# Mutations in a minibinder against a 3D domain-containing protein

The target is a 3D domain-containing protein from the Bacillus cereus group.

Target sequence: MAKAKEEEKAKEIAKAKEEEKAKEVSKNNIQSAKRELTVVATAYTADPSENGTYGGRVLTAMGHDLTANPNMRIIAVDPKVIPLGSKVWVEGYGEAIAGDTGSAIKGNRIDVLMGSKSKAMNWGRQTVKVKIL

Starting binder sequence: QSLLKIKATIYVADEDDEFKPVARLEIEAEDADDFFDLMGDLARRAGLTKAILHGQYRQGGKIHFLKIMVNKNGVVIGERDKSRRILPSEQ

Folding the sequences together gives this model.
């Protein structure tokens, strides 16, 4: 009984330390970003009518399955400006992967993935900072 | 000249902020930019707010997917054009 309670408490403390460490690592990565851009950011969804499908799945340019992961932290970029595969931080969105493209996404323009049309509309169109990590 | 036939669906947010289809139409346009201009004009003249307009057309072995978002003030805030190859099974 006493030993089991002590182990459970130790697990809770270890979990809290892991969460604190993860937050600090994220903060340090943002502060040490290699490059910063100002972009116009809009939003899109994983709706098939916005993207089309391959075998019933909405895929990003890099092959991420958005049908299975509609809330994934992915952005569409101009690869000439932000290389595909880049890890980024987007003001107001968080850390994400530059994993998608679109013919209208050129220059200092991005499109952030949102889980619904409502969330995409609420994001709207805004000028934000992007840090390439 | 040669016009694209674009199949469009207009979605509008309801009271619960859920986007529902309210119209389906076919529109002729010279290209994607012309579609964006025509649909932007339609949205303005129809007084659409909190609307998303999708379009699809086929050209050059590809299917194109177009999107326009219109905010609560009736302003176009997002335009998107994405394409993929037409698969043999889709011919």
């Amino acid at each position: 009984m006493a030993k089991a309670k002590e182990e459970e408490k130790a697990k809770e403390i270890a979990k809290a330390k892991e969460e604190e460490k993860a937050k600090e690592v994220s903060k340090n990565n943002i502060q040490s970003a290699k490059r910063e851009l100002t972009v116009v950011a809009t939003a899109y969804t994983a709706d098939p009518s916005e993207n089309g499908t391959y075998g019933g799945r909405v895929l990003t340019a890099m092959g991420h399955d958005l049908t299975a992961n509609p809330n994934m932290r992915i952005i569409a970029v101009d690869p000439k400006v932000i290389p595909l595969g880049s890890k980024v931080w987007v003001e107001g969105y968080g850390e994400a992967i530059a994993g998608d493209t679109g013919s209208a996404i050129k220059g200092n323009r991005i499109d952030v993935l949102m889980g619904s049309k409502s969330k995409a509309m609420n994001w709207g169109r805004q000028t934000v900072k992007v840090k390439i990590l | 000249q040669s016009l694209l036939k674009i199949k469009a669906t207009i979605y509008v947010a309801d009271e619960d902020d859920e986007f529902k289809p309210v119209a389906r139409l076919e529109i002729e346009a010279e290209d994607a930019d012309d579609f964006f201009d025509l649909m932007g004009d339609l949205a303005r003249r129809a007084g659409l707010t909190k609307a998303i307009l999708h379009g699809q057309y086929r050209q050059g072995g590809k299917i194109h997917f177009l999107k326009i978002m219109v905010n609560k003030n009736g302003v176009v805030i997002g335009e998107r054009d994405k394409s993929r190859r037409i698969l043999p099974s889709e011919q």

All structures and binding outcomes here are computational predictions, not measurements.

## Round 1: arginine 80 to tyrosine

This mutation is predicted to diminish binding. On the binder's fifth strand, Arg80 lies against target Tyr44, hydrogen bonds to Asn51 and the Glu50 backbone, and forms a salt bridge with Asp111. Tyrosine merely rests against Asp111, suggesting that a neutral ring cannot replace a charged hydrogen-bond donor in this acidic patch. The starting binder remains the parent sequence.

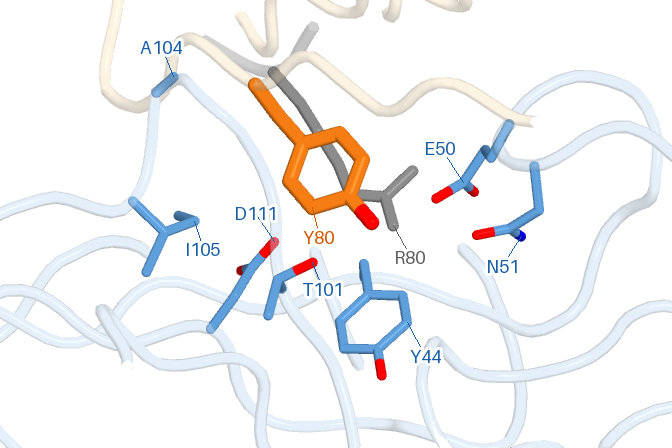
Arginine 80 (gray) to tyrosine (orange), with target residues in blue, including Tyr44, Glu50, Asn51 and Asp111. Dashes in these pictures mark polar contacts in a single prediction; the text goes by what most predictions agree on, which may be fewer bonds.

## Round 2: isoleucine 52 to methionine

Methionine boosts predicted binding and enters the parent sequence. Both side chains reach from the third strand to target Lys117 and Met121, but unbranched, flexible methionine may fit their nonpolar portions more closely. Binder Lys82 also gains a hydrogen bond to the backbone of target Leu59.

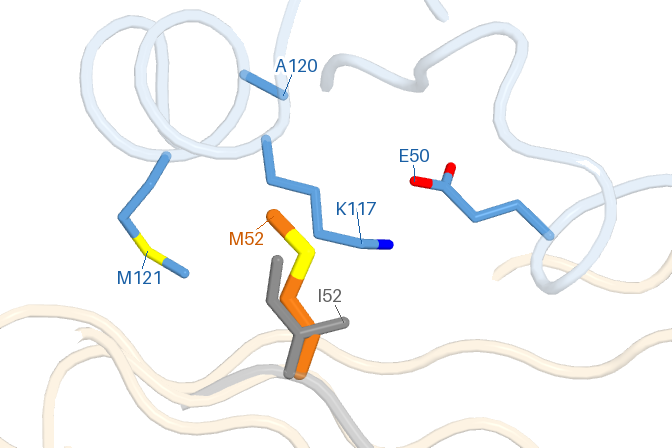
Isoleucine 52 to methionine, near target Lys117 and Met121.

## Round 3: isoleucine 77 to valine and aspartate 81 to phenylalanine

Together, these fifth-strand mutations are predicted to diminish binding, and neither is kept. Valine still touches target Gly124 but loses Arg125. Phenylalanine stays against target Ser103, while its backbone hydrogen bond shifts from Ser103 to Ala104. Either change could be responsible.

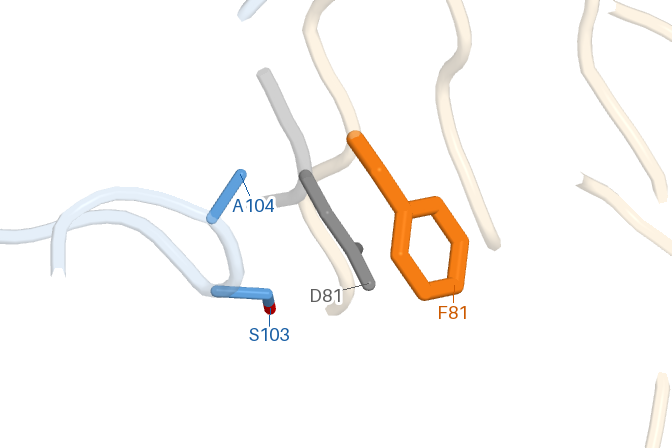
Aspartate 81 to phenylalanine, beside target Ser103 and Ala104.

## Round 4: isoleucine 77 to valine

Alone, valine also diminishes predicted binding, so Ile77 stays. Contacts with target Gly124 and Arg125 both persist, and binder Met69 gains contacts with target Ala120 and Gly124. The contacts do not explain the decline.

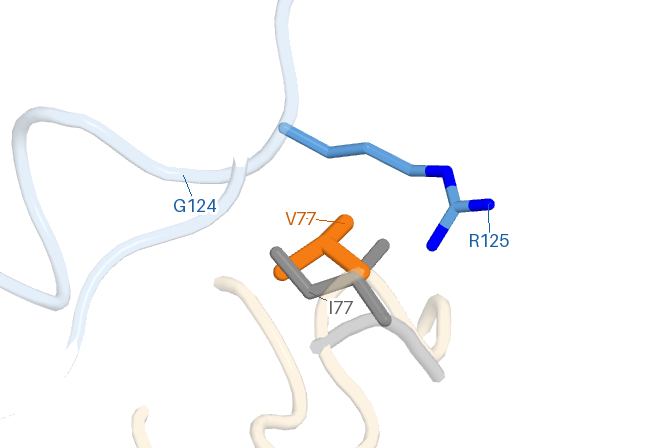
Isoleucine 77 to valine, beside target Gly124 and Arg125.

## Round 5: phenylalanine 65 to leucine and arginine 80 to phenylalanine

Predicted binding diminishes, and the pair is discarded. On the fourth strand, Leu65 keeps target Glu50 and Asn51 but loses Gly52. Binder Phe80 exchanges arginine's whole polar network for contact with target Thr42. That loss echoes round 1, although the two mutations cannot be separated here.

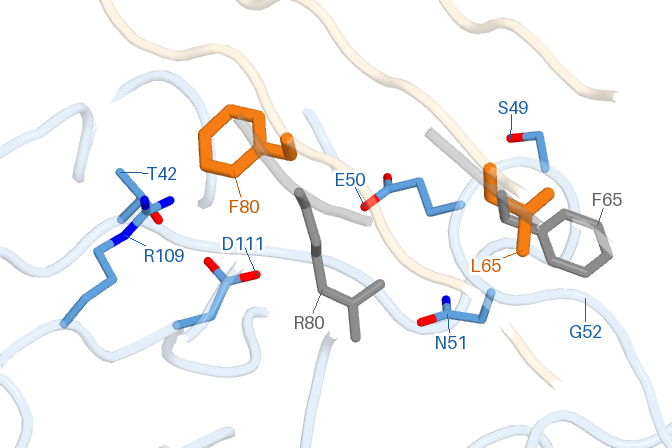
Phenylalanine 65 to leucine and arginine 80 to phenylalanine, near target Thr42, Glu50, Asn51 and Asp111.

## Round 6: arginine 84 to lysine and leucine 87 to phenylalanine

This pair is predicted to diminish binding sharply and is dropped. Lysine preserves the hydrogen bond to the target's Thr53 backbone but leans on Gly52 instead of Thr53, and both mutated positions still touch target Tyr54. Elsewhere, binder His54, Ile77 and Asp81 lose packing against target Ser49, Arg125 and Ser103, respectively, suggesting a wider disturbance.

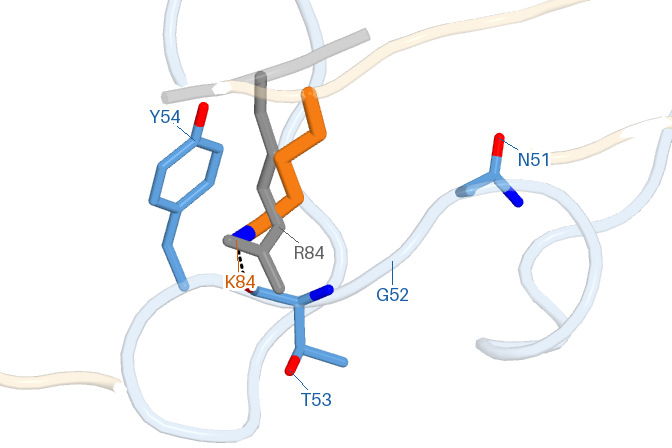
Arginine 84 to lysine, near target Gly52, Thr53 and Tyr54.

## Round 7: tyrosine 11 to glutamate and lysine 67 to arginine

These mutations are predicted to boost binding, and both join the parent sequence. On the first strand, Tyr11 only grazes target Ser49, whereas glutamate forms a salt bridge with target Lys117. Binder Arg67 retains lysine's salt bridge with target Glu50 and hydrogen bond to the Ala43 backbone. Binder Glu79 also pairs with target Arg125. Better charge matching is a plausible cause, though neither mutation is tested alone.

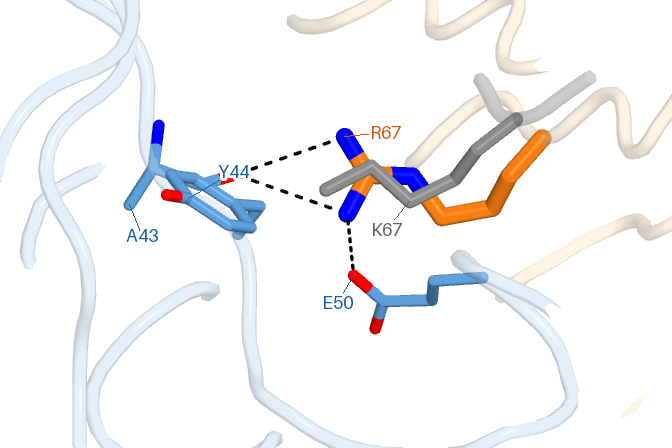
Lysine 67 to arginine, near target Ala43, Tyr44 and Glu50.

## Round 8: isoleucine 77 to arginine and arginine 80 to histidine

The prediction is for diminished binding, leaving the parent sequence unchanged. Binder Arg77 gains a backbone hydrogen bond to target Arg125 but loses Gly124. Histidine gives up target Asn51 and replaces the Asp111 salt bridge with a hydrogen bond. Shorter and mostly neutral, it may serve this acidic patch less well.

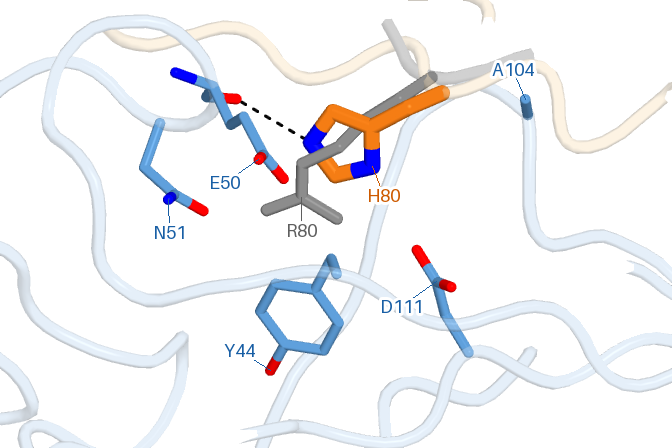
Arginine 80 to histidine, near target Tyr44, Glu50, Asn51 and Asp111.

## Round 9: alanine 51 to glutamine

Glutamine is predicted to diminish binding, so alanine stays. Either residue only brushes target Met121. The effect may be indirect, since binder Glu79 loses its salt bridge with target Arg125, and binder Asp81 trades packing on target Ser103 for a further hydrogen bond.

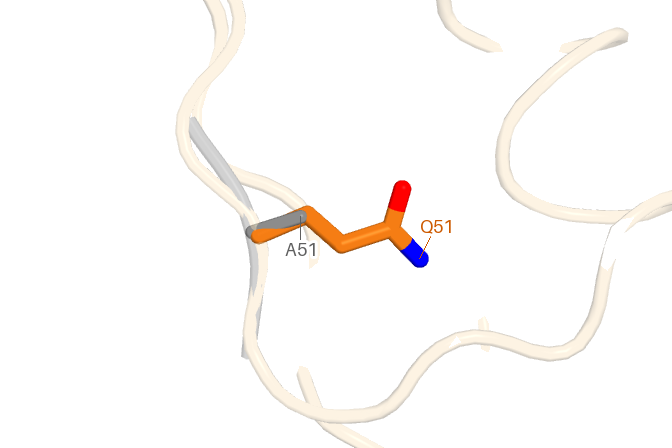
Alanine 51 to glutamine, with no target residue close enough to draw.

## Round 10: aspartate 17 to glutamate and isoleucine 77 to asparagine

Modelled binding diminishes, and both mutations are set aside. Glutamate preserves the second strand's hydrogen bond to target Ser118, while asparagine touches target Arg125 but no longer Gly124. A polar amide may cover that glycine poorly, though its contribution is not isolated.

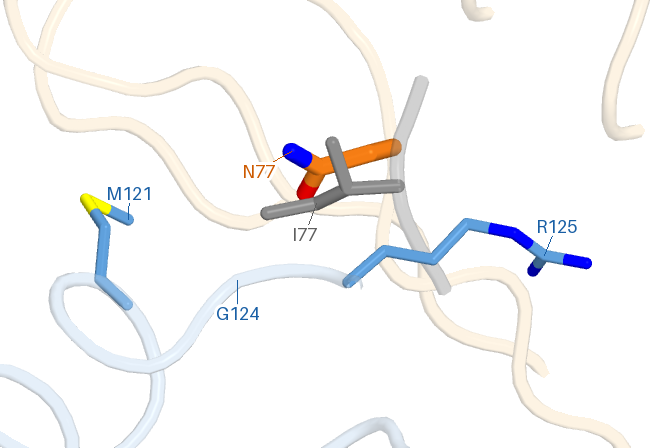
Isoleucine 77 to asparagine, near target Met121, Gly124 and Arg125.

## Round 11: glutamate 11 to glutamine and glutamate 79 to aspartate

Both glutamates stay, because their replacement is predicted to diminish binding. Glutamine reduces the salt bridge with target Lys117 to a hydrogen bond, and the shorter aspartate switches partner from target Arg125 to Arg109. Binder Lys82 also loses its bond to the target's Thr101 backbone. The result is consistent with a useful negative charge at binder position 11.

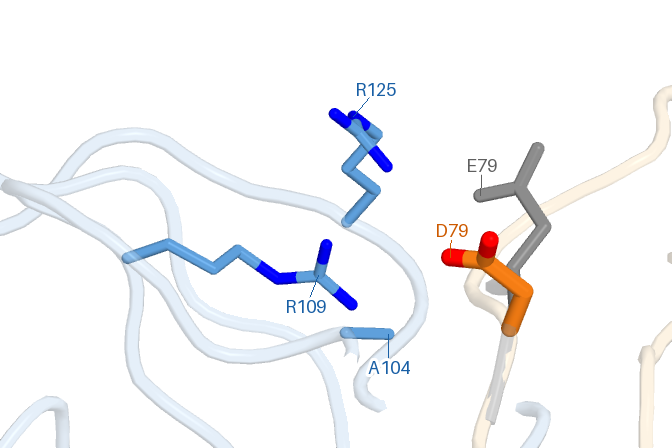
Glutamate 79 to aspartate, near target Arg109 and Arg125.

## Round 12: alanine 51 to proline and phenylalanine 65 to glutamate

Predicted binding diminishes greatly, and the pair is rejected. Proline, like alanine, scarcely reaches target Met121, but it lacks a backbone amide hydrogen and may distort the third strand. Glutamate keeps target Asn51, loses Gly52 and brings negative charge near Glu50. Either effect could contribute.

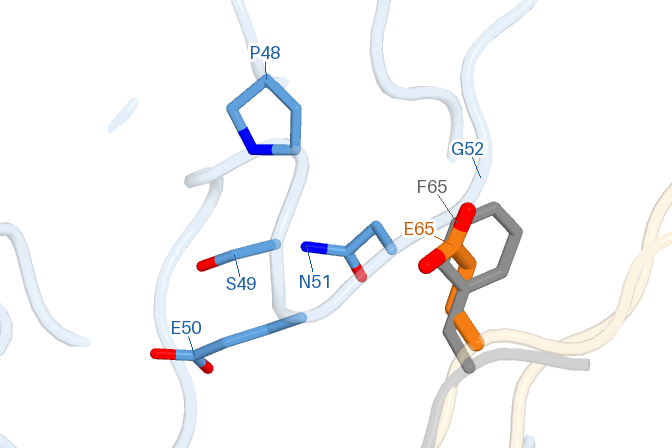
Phenylalanine 65 to glutamate, near target Glu50, Asn51 and Gly52.

## Round 13: histidine 54 to tyrosine and aspartate 81 to phenylalanine

The combination boosts predicted binding and becomes the parent sequence. Binder His54 touches only target Ser49, while the longer tyrosine adds packing against Glu50 and a hydrogen bond to Lys117. Binder Phe81 keeps both packing and backbone pairing with target Ser103, and binder Arg80 gains a salt bridge with target Glu50, although binder Glu79 loses its own with target Arg125. Tyrosine's reach may explain the gain, but the credit belongs to the pair.

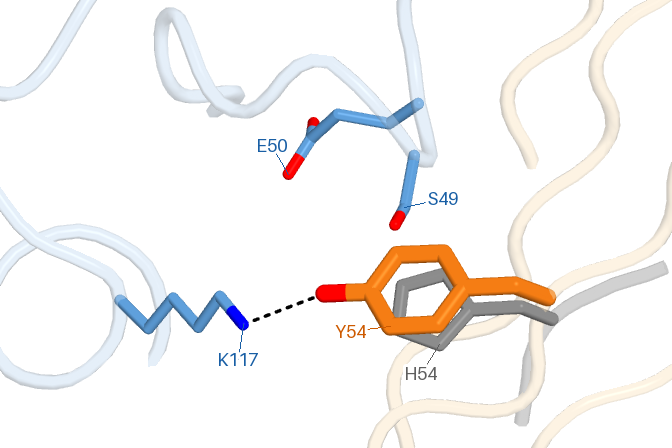
Histidine 54 to tyrosine, near target Ser49, Glu50 and Lys117.

## Round 14: proline 21 to threonine and isoleucine 77 to valine

Predicted binding is essentially unchanged, and neither mutation is adopted. Binder position 21 makes no lasting target contact with either residue. Isoleucine now touches only target Gly124, as does valine. The cost of valine in round 4 may therefore depend on context, or threonine may offset it.

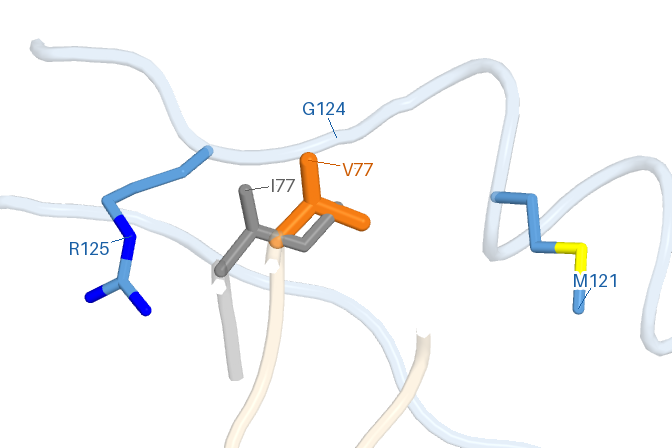
Isoleucine 77 to valine, near target Met121, Gly124 and Arg125.

## Round 15: phenylalanine 19 to tryptophan

Tryptophan leaves predicted binding about level, so Phe19 remains. Both rings lie against target Lys117 and Met121. Tryptophan adds a hydrogen bond to target Ser118, but binder Met52 loses contact with target Met121, and these changes may cancel.

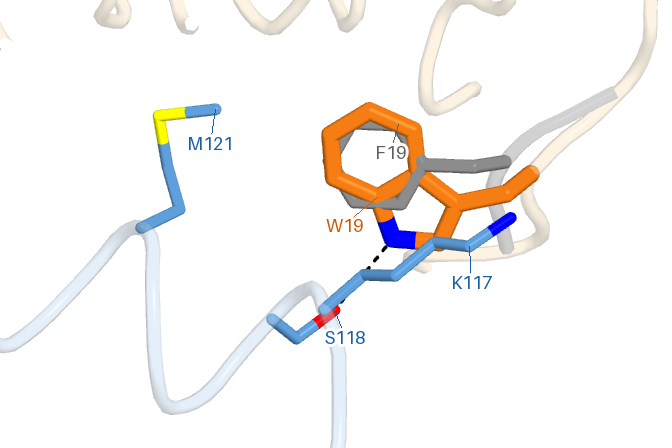
Phenylalanine 19 to tryptophan, beside target Lys117, Ser118 and Met121.

## Round 16: valine 70 to isoleucine

This mutation makes little difference to predicted binding and is not retained. Both fourth-strand residues only skim target Met121, so the extra carbon probably has little to engage. Binder Met52 again loses contact with that methionine, without evident cost.

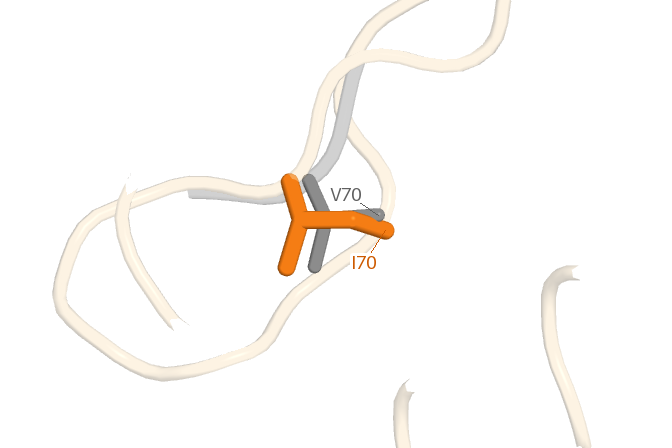
Valine 70 to isoleucine, with no target residue close enough to draw.

## The resulting design

The best design comes from round 13 and is predicted to bind far better than the starting sequence, with a confidently modelled interface. It carries tyrosine 11 to glutamate, isoleucine 52 to methionine, histidine 54 to tyrosine, lysine 67 to arginine and aspartate 81 to phenylalanine.

Final binder sequence: QSLLKIKATIEVADEDDEFKPVARLEIEAEDADDFFDLMGDLARRAGLTKAMLYGQYRQGGKIHFLRIMVNKNGVVIGERFKSRRILPSEQ

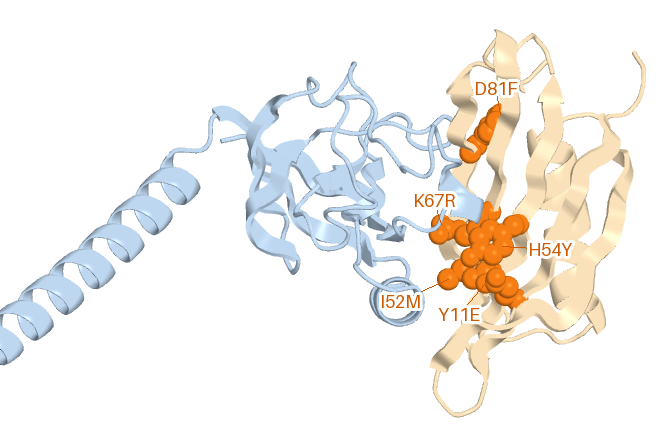
The final complex, with the target pale blue, the binder pale orange and mutated side chains as orange spheres.

## What the target wants from a binder

The predictions favor positive side chains facing the target's acidic Glu50, Asp100 and Asp111, supplied by binder Arg67, Lys82 and especially Arg80. At the target helix bearing Lys117 and Met121, they favor an acid at binder position 11, an aromatic ring at 19, methionine at 52 and tyrosine at 54. Binder Phe65 and Ile77 provide nonpolar cover for target glycines, while Phe81 and Arg84 hydrogen bond to target loop backbones. Among the retained mutations, only methionine 52 is supported in isolation.

The predictions disfavor replacing binder Arg80 with a ring or Ala51 with glutamine, and shortening Ile77 brings no gain. Paired mutations also caution against polar residues at 77 and neutralizing Glu11, and most strongly against combining Pro51 with Glu65 or Lys84 with Phe87.